A tryptophan near the C-terminus of the target, a bacterial GIY-YIG nuclease family protein, lay among the framework and loop residues of the starting nanobody. All structures and outcomes described here came from computational prediction, and none was measured in a laboratory.

Target sequence: MDGGLYLLLLRLDEPEEITVGRLGRFEFPSGYYIYVGRAKRGLYSRAARHRRGSKRPRWHIDYLRERADWVGVEVRFGQDGECELARKVAELPGAEELVPGFGSSDCGCRTHLFYFRKLPWEEM

Starting binder: QVQLQESGGGLVQAGGSLRLSCAASGNVSNIKHSGWYRQAPGKEREFVAGILGDIILYADSVKGRFTISRDNAKNTVYLQMNSLKPEDTAVYYCAAYIESTRRSYWGQGTQVTVSS

Folding the sequences together gives this model.
């Protein structure tokens, strides 16, 4: 019960221009963001860290979290397959990949951050 | 013609439980993407819980107390609400994306009132 996968759900009320560490400067439209991540250990501690609004940036998601409101998180204890989970999110209706390389430096996925102008059931 | 109908709302004491249902009628093949929202008087509608394919997400304020589920044989989505608090008082709305029509639908809402 130490590690696993997680999905963060964040919301931006207004468009933001954000510099994401060394990836560069990007426009983030208002809407929802789903981030897929993995913790090898301390899954609850990792989720709690992401929930905190003020912290020293360590990951790409930290730059977005500084500006975006926390909505929630889903955790999957003991699971692996971060890229497989990211692919499932990418296939959801309305998912957009705004920032190539976001959170995916250790895998072959194009990105682990997915933007939704509205969640699938809200406007399709 | 697809319609969503919420039911199961009502008045309950704090600490109690309610189960909301959202039944889809019409030409419905299955419900893969659905969610619950709530709106208290004078506040914006807020996300409560959602099913995105096989991914389930909860707002932080309800996690551990509410459980979303679905029964595709009945074309119904449920929200089990336990350990209810006065702050949960709101009109609850369900929404779903229906694959057979490729459109999204909202229910009319059901009132949940939690008394202290």
């Amino acid at each position: 019960m130490d590690g696993g996968l997680y999905l963060l759900l964040l919301r931006l009320d207004e468009p933001e221009e954000i510099t994401v560490g060394r990836l560069g400067r990007f426009e983030f439209p208002s809407g929802y963001y789903i981030y897929v991540g993995r913790a090898k250990r301390g899954l609850y501690s990792r989720a709690a860290r992401h929930r905190r609004g003020s912290k020293r940036p360590r990951w790409h998601i930290d730059y977005l979290r500084e500006r975006a409101d926390w909505v929630g998180v889903e955790v999957r204890f003991g699971q692996d397959g971060e890229c497989e989970l990211a692919r499932k999110v990418a296939e959801l209706p309305g998912a957009e990949e705004l920032v190539p390389g976001f959170g995916s430096s250790d895998c072959g996925c194009r990105t682990h951050l997915f933007y939704f102008r509205k969640l699938p059931w809200e406007e399709m | 013609q697809v319609q969503l109908q919420e039911s199961g709302g009502g008045l309950v004491q704090a600490g109690g439980s309610l189960r909301l249902s959202c039944a889809a009628s019409g030409n419905v093949s299955n419900i893969k993407h659905s969610g619950w929202y709530r709106q208290a008087p004078g506040k914006e509608r807020e996300f409560v819980a959602g099913i995105l394919g096989d991914i389930i997400l909860y707002a932080d304020s309800v996690k551990g107390r509410f459980t979303i589920s679905r029964d595709n044989a009945k074309n119904t989505v449920y929200l089990q609400m336990n350990s209810l608090k006065p702050e949960d008082t709101a009109v609850y709305y369900c929404a779903a994306y229906i694959e057979s029509t490729r459109r999204s639908y909202w229910g009319q809402g059901t009132q949940v009132t939690v008394s202290s």

Residues were numbered sequentially along each chain, without an antibody scheme. The tryptophan, target Trp121, sat between Pro120 and the acidic Glu122 and Glu123. The target site also included hydrophobic strand residues (Leu7, Leu9, Val73) and basic side chains (Arg51, Arg76, Lys88).

In step 1, p.Ser104Trp in CDR3 was predicted to be strongly unfavorable for binding. The serine had hydrogen-bonded to the backbone of target Pro120 and Trp121, whereas the variant could not be placed reliably. Loss of the hydroxyl, crowding by the indole, or both probably explained the result. The starting design was kept.

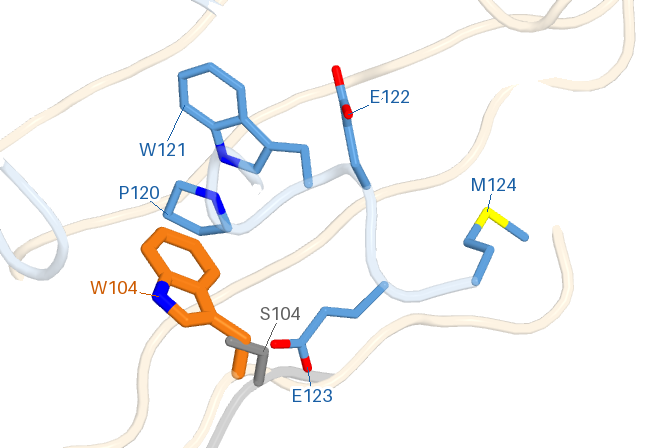
Substitution p.Ser104Trp beside target Pro120, Trp121 and Glu123, with the old side chain gray, the new one orange and target residues blue. In every panel, a dashed line is a polar contact in that particular model; the description keeps to bonds found in a majority of the models.

With p.Ile55Lys/p.Tyr97Ile in step 2, the modelled binder appeared to bind far less tightly. Ile55 in CDR2 had rested against target Leu7 and Leu85, and Tyr97 in CDR3 had grazed target Pro120 and Trp121. No dependable binding mode remained, and the pair was discarded. A charge among leucines may have been costly, although neither substitution was isolated.

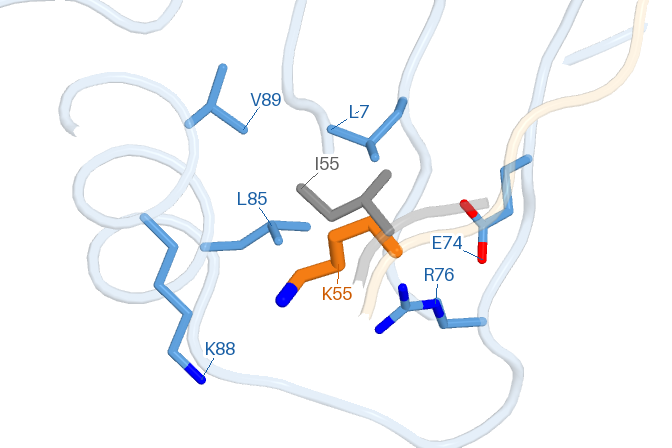
Substitution p.Ile55Lys near target Leu7, Leu85 and Lys88.

In step 3, recognition of the target was expected to deteriorate should p.Ile56Lys/p.Tyr97Ile be made. Position 56 in CDR2 only skimmed target Glu74 with either side chain. Ile97 settled against target Pro120 and Trp121, but binder His33, Phe47 and Ser104 lost packing along that same segment. These losses may have outweighed the gain, and the variant was dropped.

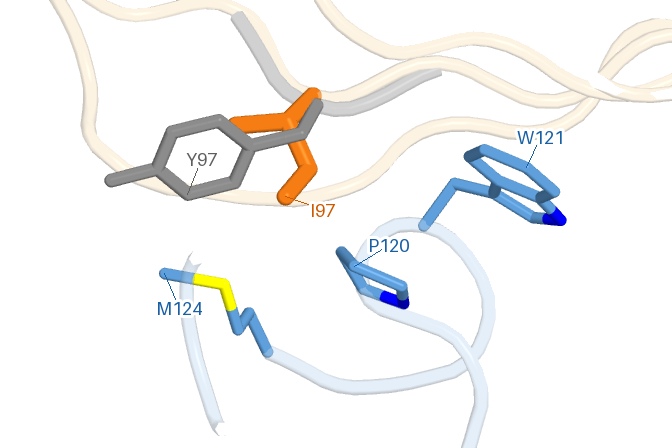
Substitution p.Tyr97Ile with target Pro120, Trp121 and Met124.

In step 4, p.Ala95Thr in CDR3 was computed to be unfavorable for binding. Threonine kept the alanine's packing against target Trp121 and added a hydrogen bond to its backbone. However, binder His33 parted from that tryptophan and binder Phe47 from target Leu119, suggesting that the new bond came at the expense of neighboring contacts. Alanine was retained.

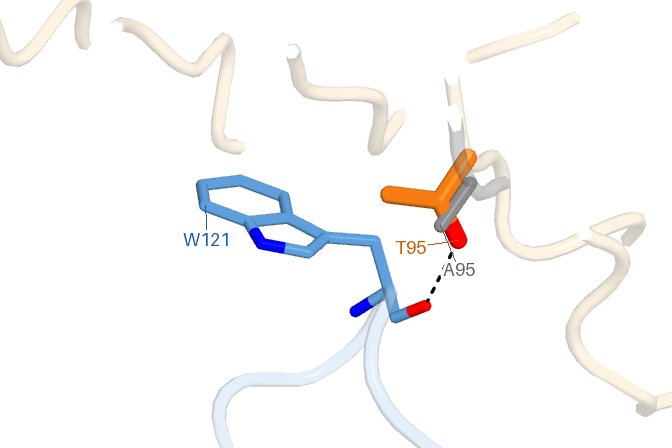
Substitution p.Ala95Thr next to target Trp121.

With p.Ile56Gln in step 5, the binder was predicted to bind about as tightly as before. Glutamine, like isoleucine, made only glancing contact with target Glu74, so this side chain seemed peripheral. Binder Leu57 and Lys63 gained packing against target Leu9 and Val73, respectively, but the starting design remained the best design so far.

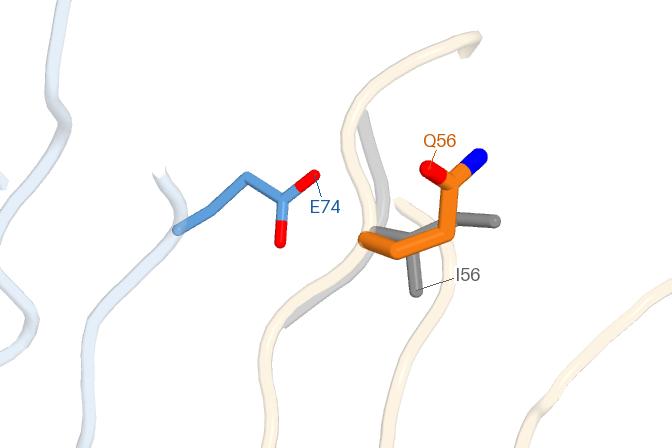
Substitution p.Ile56Gln next to target Glu74.

In step 6, predicted recognition deteriorated sharply when p.Asp54Tyr/p.Ala95Ile was made. Asp54 in CDR2 had formed a salt bridge with target Lys88 and a backbone hydrogen bond to target Arg76, while binder Ala95 had lain against target Trp121. The variant yielded no trustworthy complex and was set aside. Either the lost charge or the added bulk could have been responsible.

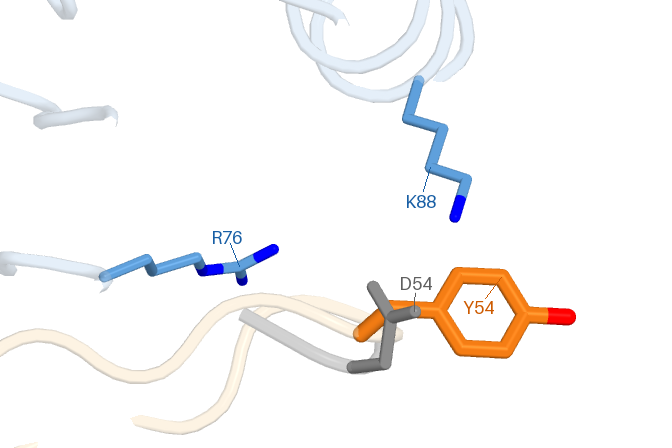
Substitution p.Asp54Tyr with target Arg76 and Lys88.

In step 7, p.Ser34Ala/p.Gly35Ala in CDR1 was predicted to be favorable for binding. Both original residues had scarcely reached target Trp121. Ala34 stayed marginal, but Ala35 packed against the tryptophan, plausibly filling a small gap with its methyl group. Other contacts shifted too: binder Leu57 gained target Leu9 and Val73, and binder Asp60 traded a backbone hydrogen bond with target Val71 for a hydrogen bond to target Trp70. The substitutions were not separated, and both entered the best design so far.

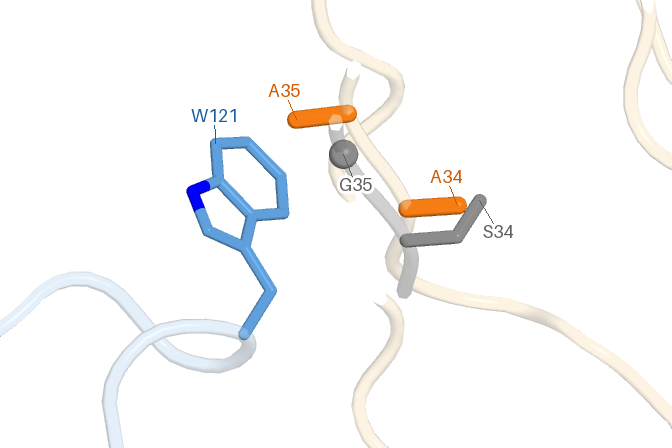
Substitutions p.Ser34Ala/p.Gly35Ala beside target Trp121.

With p.Tyr58Arg/p.Ala95Val in step 8, the modelled binder appeared to bind about as tightly as the step 7 design. Position 58 in CDR2 exchanged a backbone hydrogen bond with target Val73 for a salt bridge to target Glu74, and Val95 preserved packing against target Trp121. Binder Asp60 regained its backbone bond while binder Asp54 lost its own. Gains and losses apparently balanced, and neither substitution was kept.

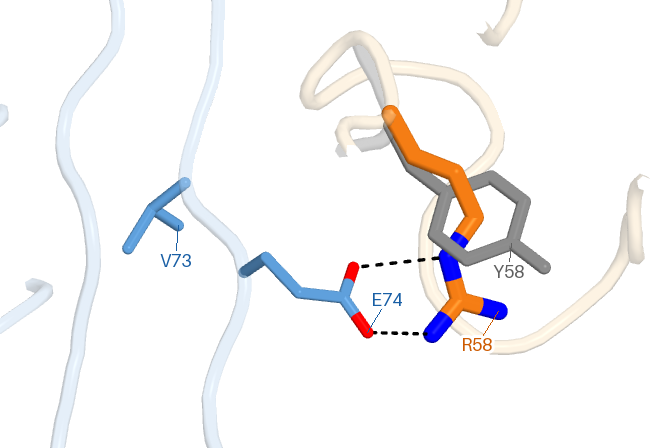
Substitution p.Tyr58Arg with target Val73 and Glu74.

In step 9, recognition was expected to deteriorate greatly should p.Tyr97Glu be made. The tyrosine had by then come to rest against target Pro120, but the glutamate variant found no convincing orientation and was rejected. A carboxylate probably made a poor partner for the proline ring and may have been repelled by the target's acidic C-terminus.

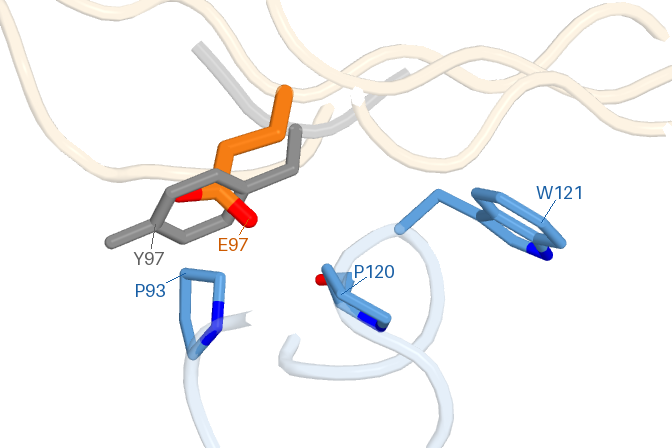
Substitution p.Tyr97Glu near target Pro93, Pro120 and Trp121.

In step 10, p.Leu57Tyr/p.Arg102Leu was computed to be highly unfavorable for binding. Leu57 in CDR2 had contacted target Leu9, Val73 and Glu74, whereas Arg102 in CDR3 had no consistent partner on the target. The variant's placement was uncertain, and it was not pursued. Burying a hydroxyl against the hydrophobic strands was one possible cost, but an indirect effect of removing the arginine could not be excluded.

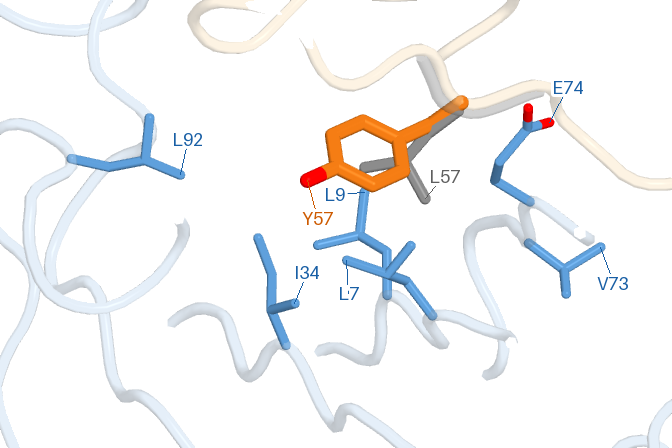
Substitution p.Leu57Tyr, overlaid on the earlier design's pose, with target Leu7, Leu9, Ile34 and Val73.

With p.Gly50Gln/p.Ala59Tyr in CDR2 in step 11, the binder was predicted to bind much less tightly. Gln50 pressed against target Trp121, which glycine had hardly met, while position 59 still only brushed target Val71 and Gly72. Binder Tyr37 lost its hydrogen bond to target Glu122, and binder Ile55 and Ser104 lost packing against target Leu85 and Glu123, respectively. The added bulk may have shifted the binder, and the pair was discarded.

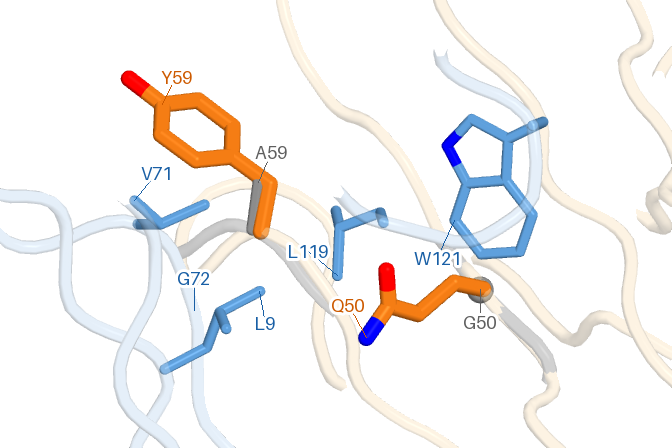
Substitutions p.Gly50Gln/p.Ala59Tyr with target Val71, Gly72 and Trp121.

In step 12, predicted recognition improved when p.Leu57Phe was made. The ring kept the leucine's contacts with target Leu9 and Val73, gave up target Glu74, and reached target Leu7, Leu8 and Ile34. Wider nonpolar coverage apparently outweighed losses elsewhere, including hydrogen bonds from binder Tyr37 and Trp106. Ring size alone was therefore unlikely to explain step 10. Phe57 joined the best design so far.

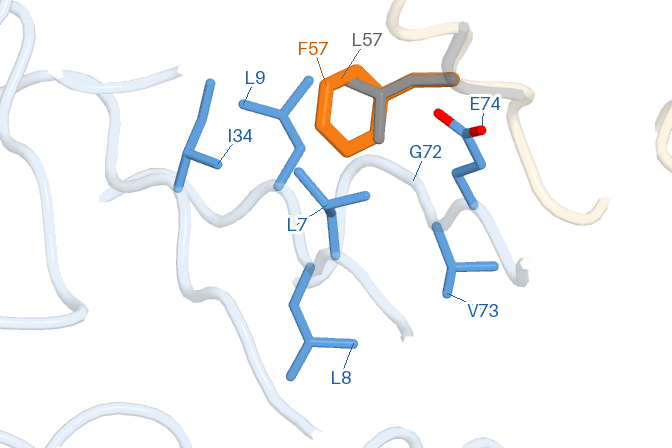
Substitution p.Leu57Phe among target Leu7, Leu8, Leu9, Ile34 and Val73.

In step 13, p.Ile51Tyr/p.Tyr97Arg was predicted to be favorable for binding. Position 51 in CDR2 stayed at the fringe of target Trp121, while Arg97 kept contact with target Pro120 and extended to target Pro93. Binder Phe47 gained packing against Trp121 as binder His33 lost it, and binder Ser104 hydrogen-bonded to the Pro120 backbone. Arginine's length and positive charge may have suited this proline-lined, acidic region, although its share was not isolated. Both substitutions were carried forward.

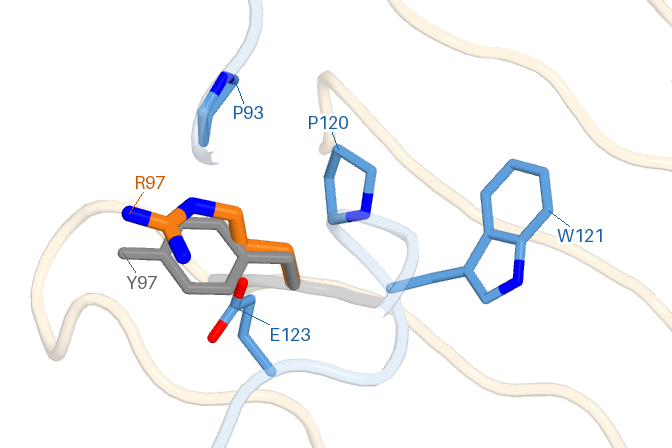
Substitution p.Tyr97Arg with target Pro93, Pro120, Trp121 and Glu123.

With p.Gly50Val in step 14, the modelled binder appeared to bind less tightly. Valine met target Trp121 more fully than glycine had, but binder Phe47 lost that residue, binder Arg97 lost target Pro93, and binder Asp54 lost a salt bridge to target Arg76. As in step 11, a side chain here seemed to disturb established contacts. Glycine was retained.

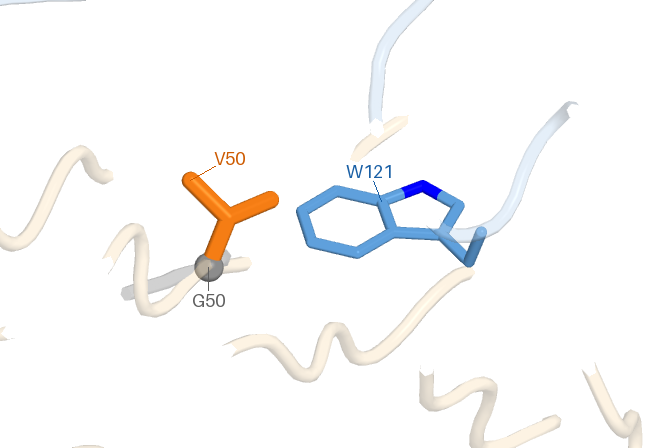
Substitution p.Gly50Val beside target Trp121.

In step 15, recognition was expected to continue essentially unaltered should p.Asp54Glu be made. Glutamate kept the backbone hydrogen bond to target Arg76 but lacked the aspartate's salt bridges to target Arg76 and Lys88. Those bridges thus seemed dispensable, at least while the residue stayed acidic. Aspartate remained in place.

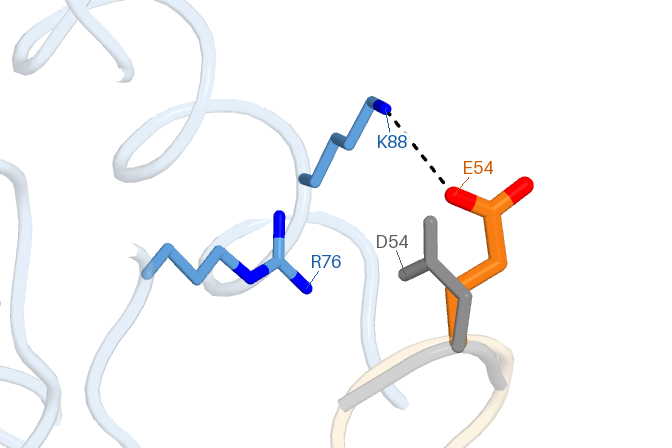
Substitution p.Asp54Glu with target Arg76 and Lys88.

In step 16, p.Gly50Trp/p.Leu52Met in CDR2 was computed to be unfavorable for binding. Unlike glycine, Trp50 packed against target Leu9 and Trp121, and Met52 added target Phe116 to the leucine's partners, target Leu92, Pro120 and Trp121. Yet binder Phe47 and Asp54 suffered the same losses as in step 14. That resemblance pointed to bulk at position 50, without clearing the methionine. Neither substitution was adopted.

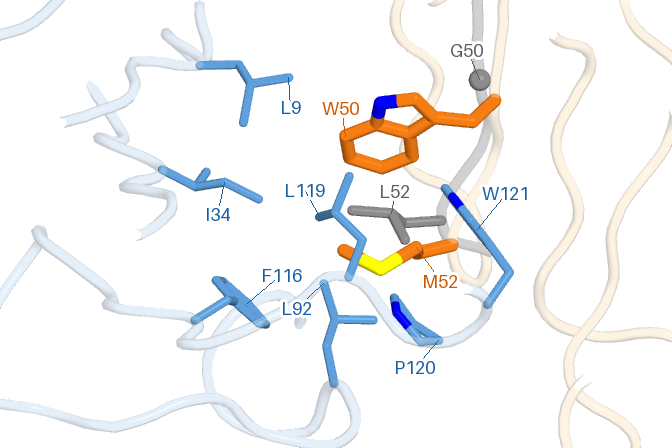
Substitutions p.Gly50Trp/p.Leu52Met with target Leu9, Leu92, Phe116, Pro120 and Trp121.

With p.Phe57Ala in step 17, the binder was predicted to bind far less tightly. The ring had covered target Leu7, Leu8, Leu9, Ile34 and Val73, and without it no well-defined complex emerged. A methyl group was presumably too small to span this surface, and phenylalanine was kept.

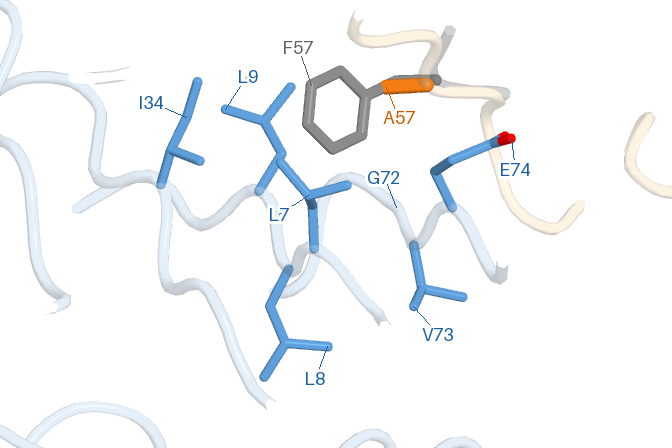
Substitution p.Phe57Ala among target Leu7, Leu8, Leu9, Ile34 and Val73.

The best design overall came from step 13 and carried p.Ser34Ala/p.Gly35Ala/p.Ile51Tyr/p.Leu57Phe/p.Tyr97Arg. It was predicted to bind far better than the starting design, and its interface was modelled with confidence.

Final binder: QVQLQESGGGLVQAGGSLRLSCAASGNVSNIKHAAWYRQAPGKEREFVAGYLGDIIFYADSVKGRFTISRDNAKNTVYLQMNSLKPEDTAVYYCAARIESTRRSYWGQGTQVTVSS

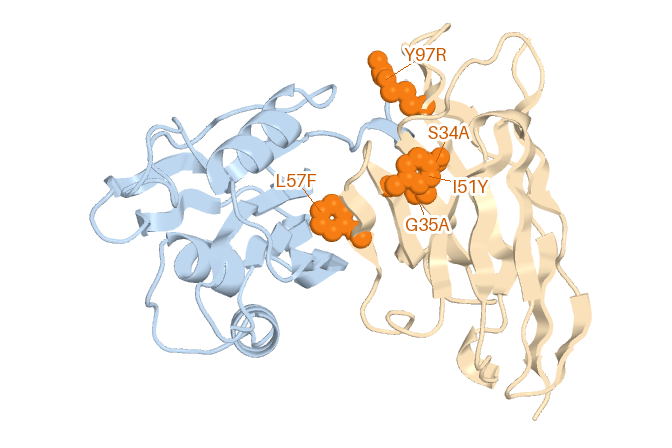
The whole final complex, with the target pale blue, the binder pale orange and side chains that differ from the start shown as orange spheres.

Overall, the predictions favored a binder that engaged both the target's Pro120 and Trp121 segment and its hydrophobic strands. Around the tryptophan, they favored small residues at binder positions 35 and 95, glycine at 50, aromatic Tyr37 and Phe47, nonpolar Leu52, and a serine at 104 bonding to the target backbone. Binder His33 and Arg97, the latter tested only together with Tyr51, covered target Pro93 and Pro120. On the strands, the clearest preference was for phenylalanine at binder position 57, accompanied by nonpolar Ile55. Acidic residues at binder positions 54 and 60 complemented the target's basic side chains.

The predictions disfavored larger residues at binder position 50, tryptophan at 104, threonine at 95, glutamate at 97 and alanine at 57. Lysine at 55, tyrosine at 54 or 57, and isoleucine at 95 or 97 were suspect on paired evidence only. Extra contact with target Trp121 was not enough in itself, since several substitutions that added it cost neighboring contacts and lowered predicted binding.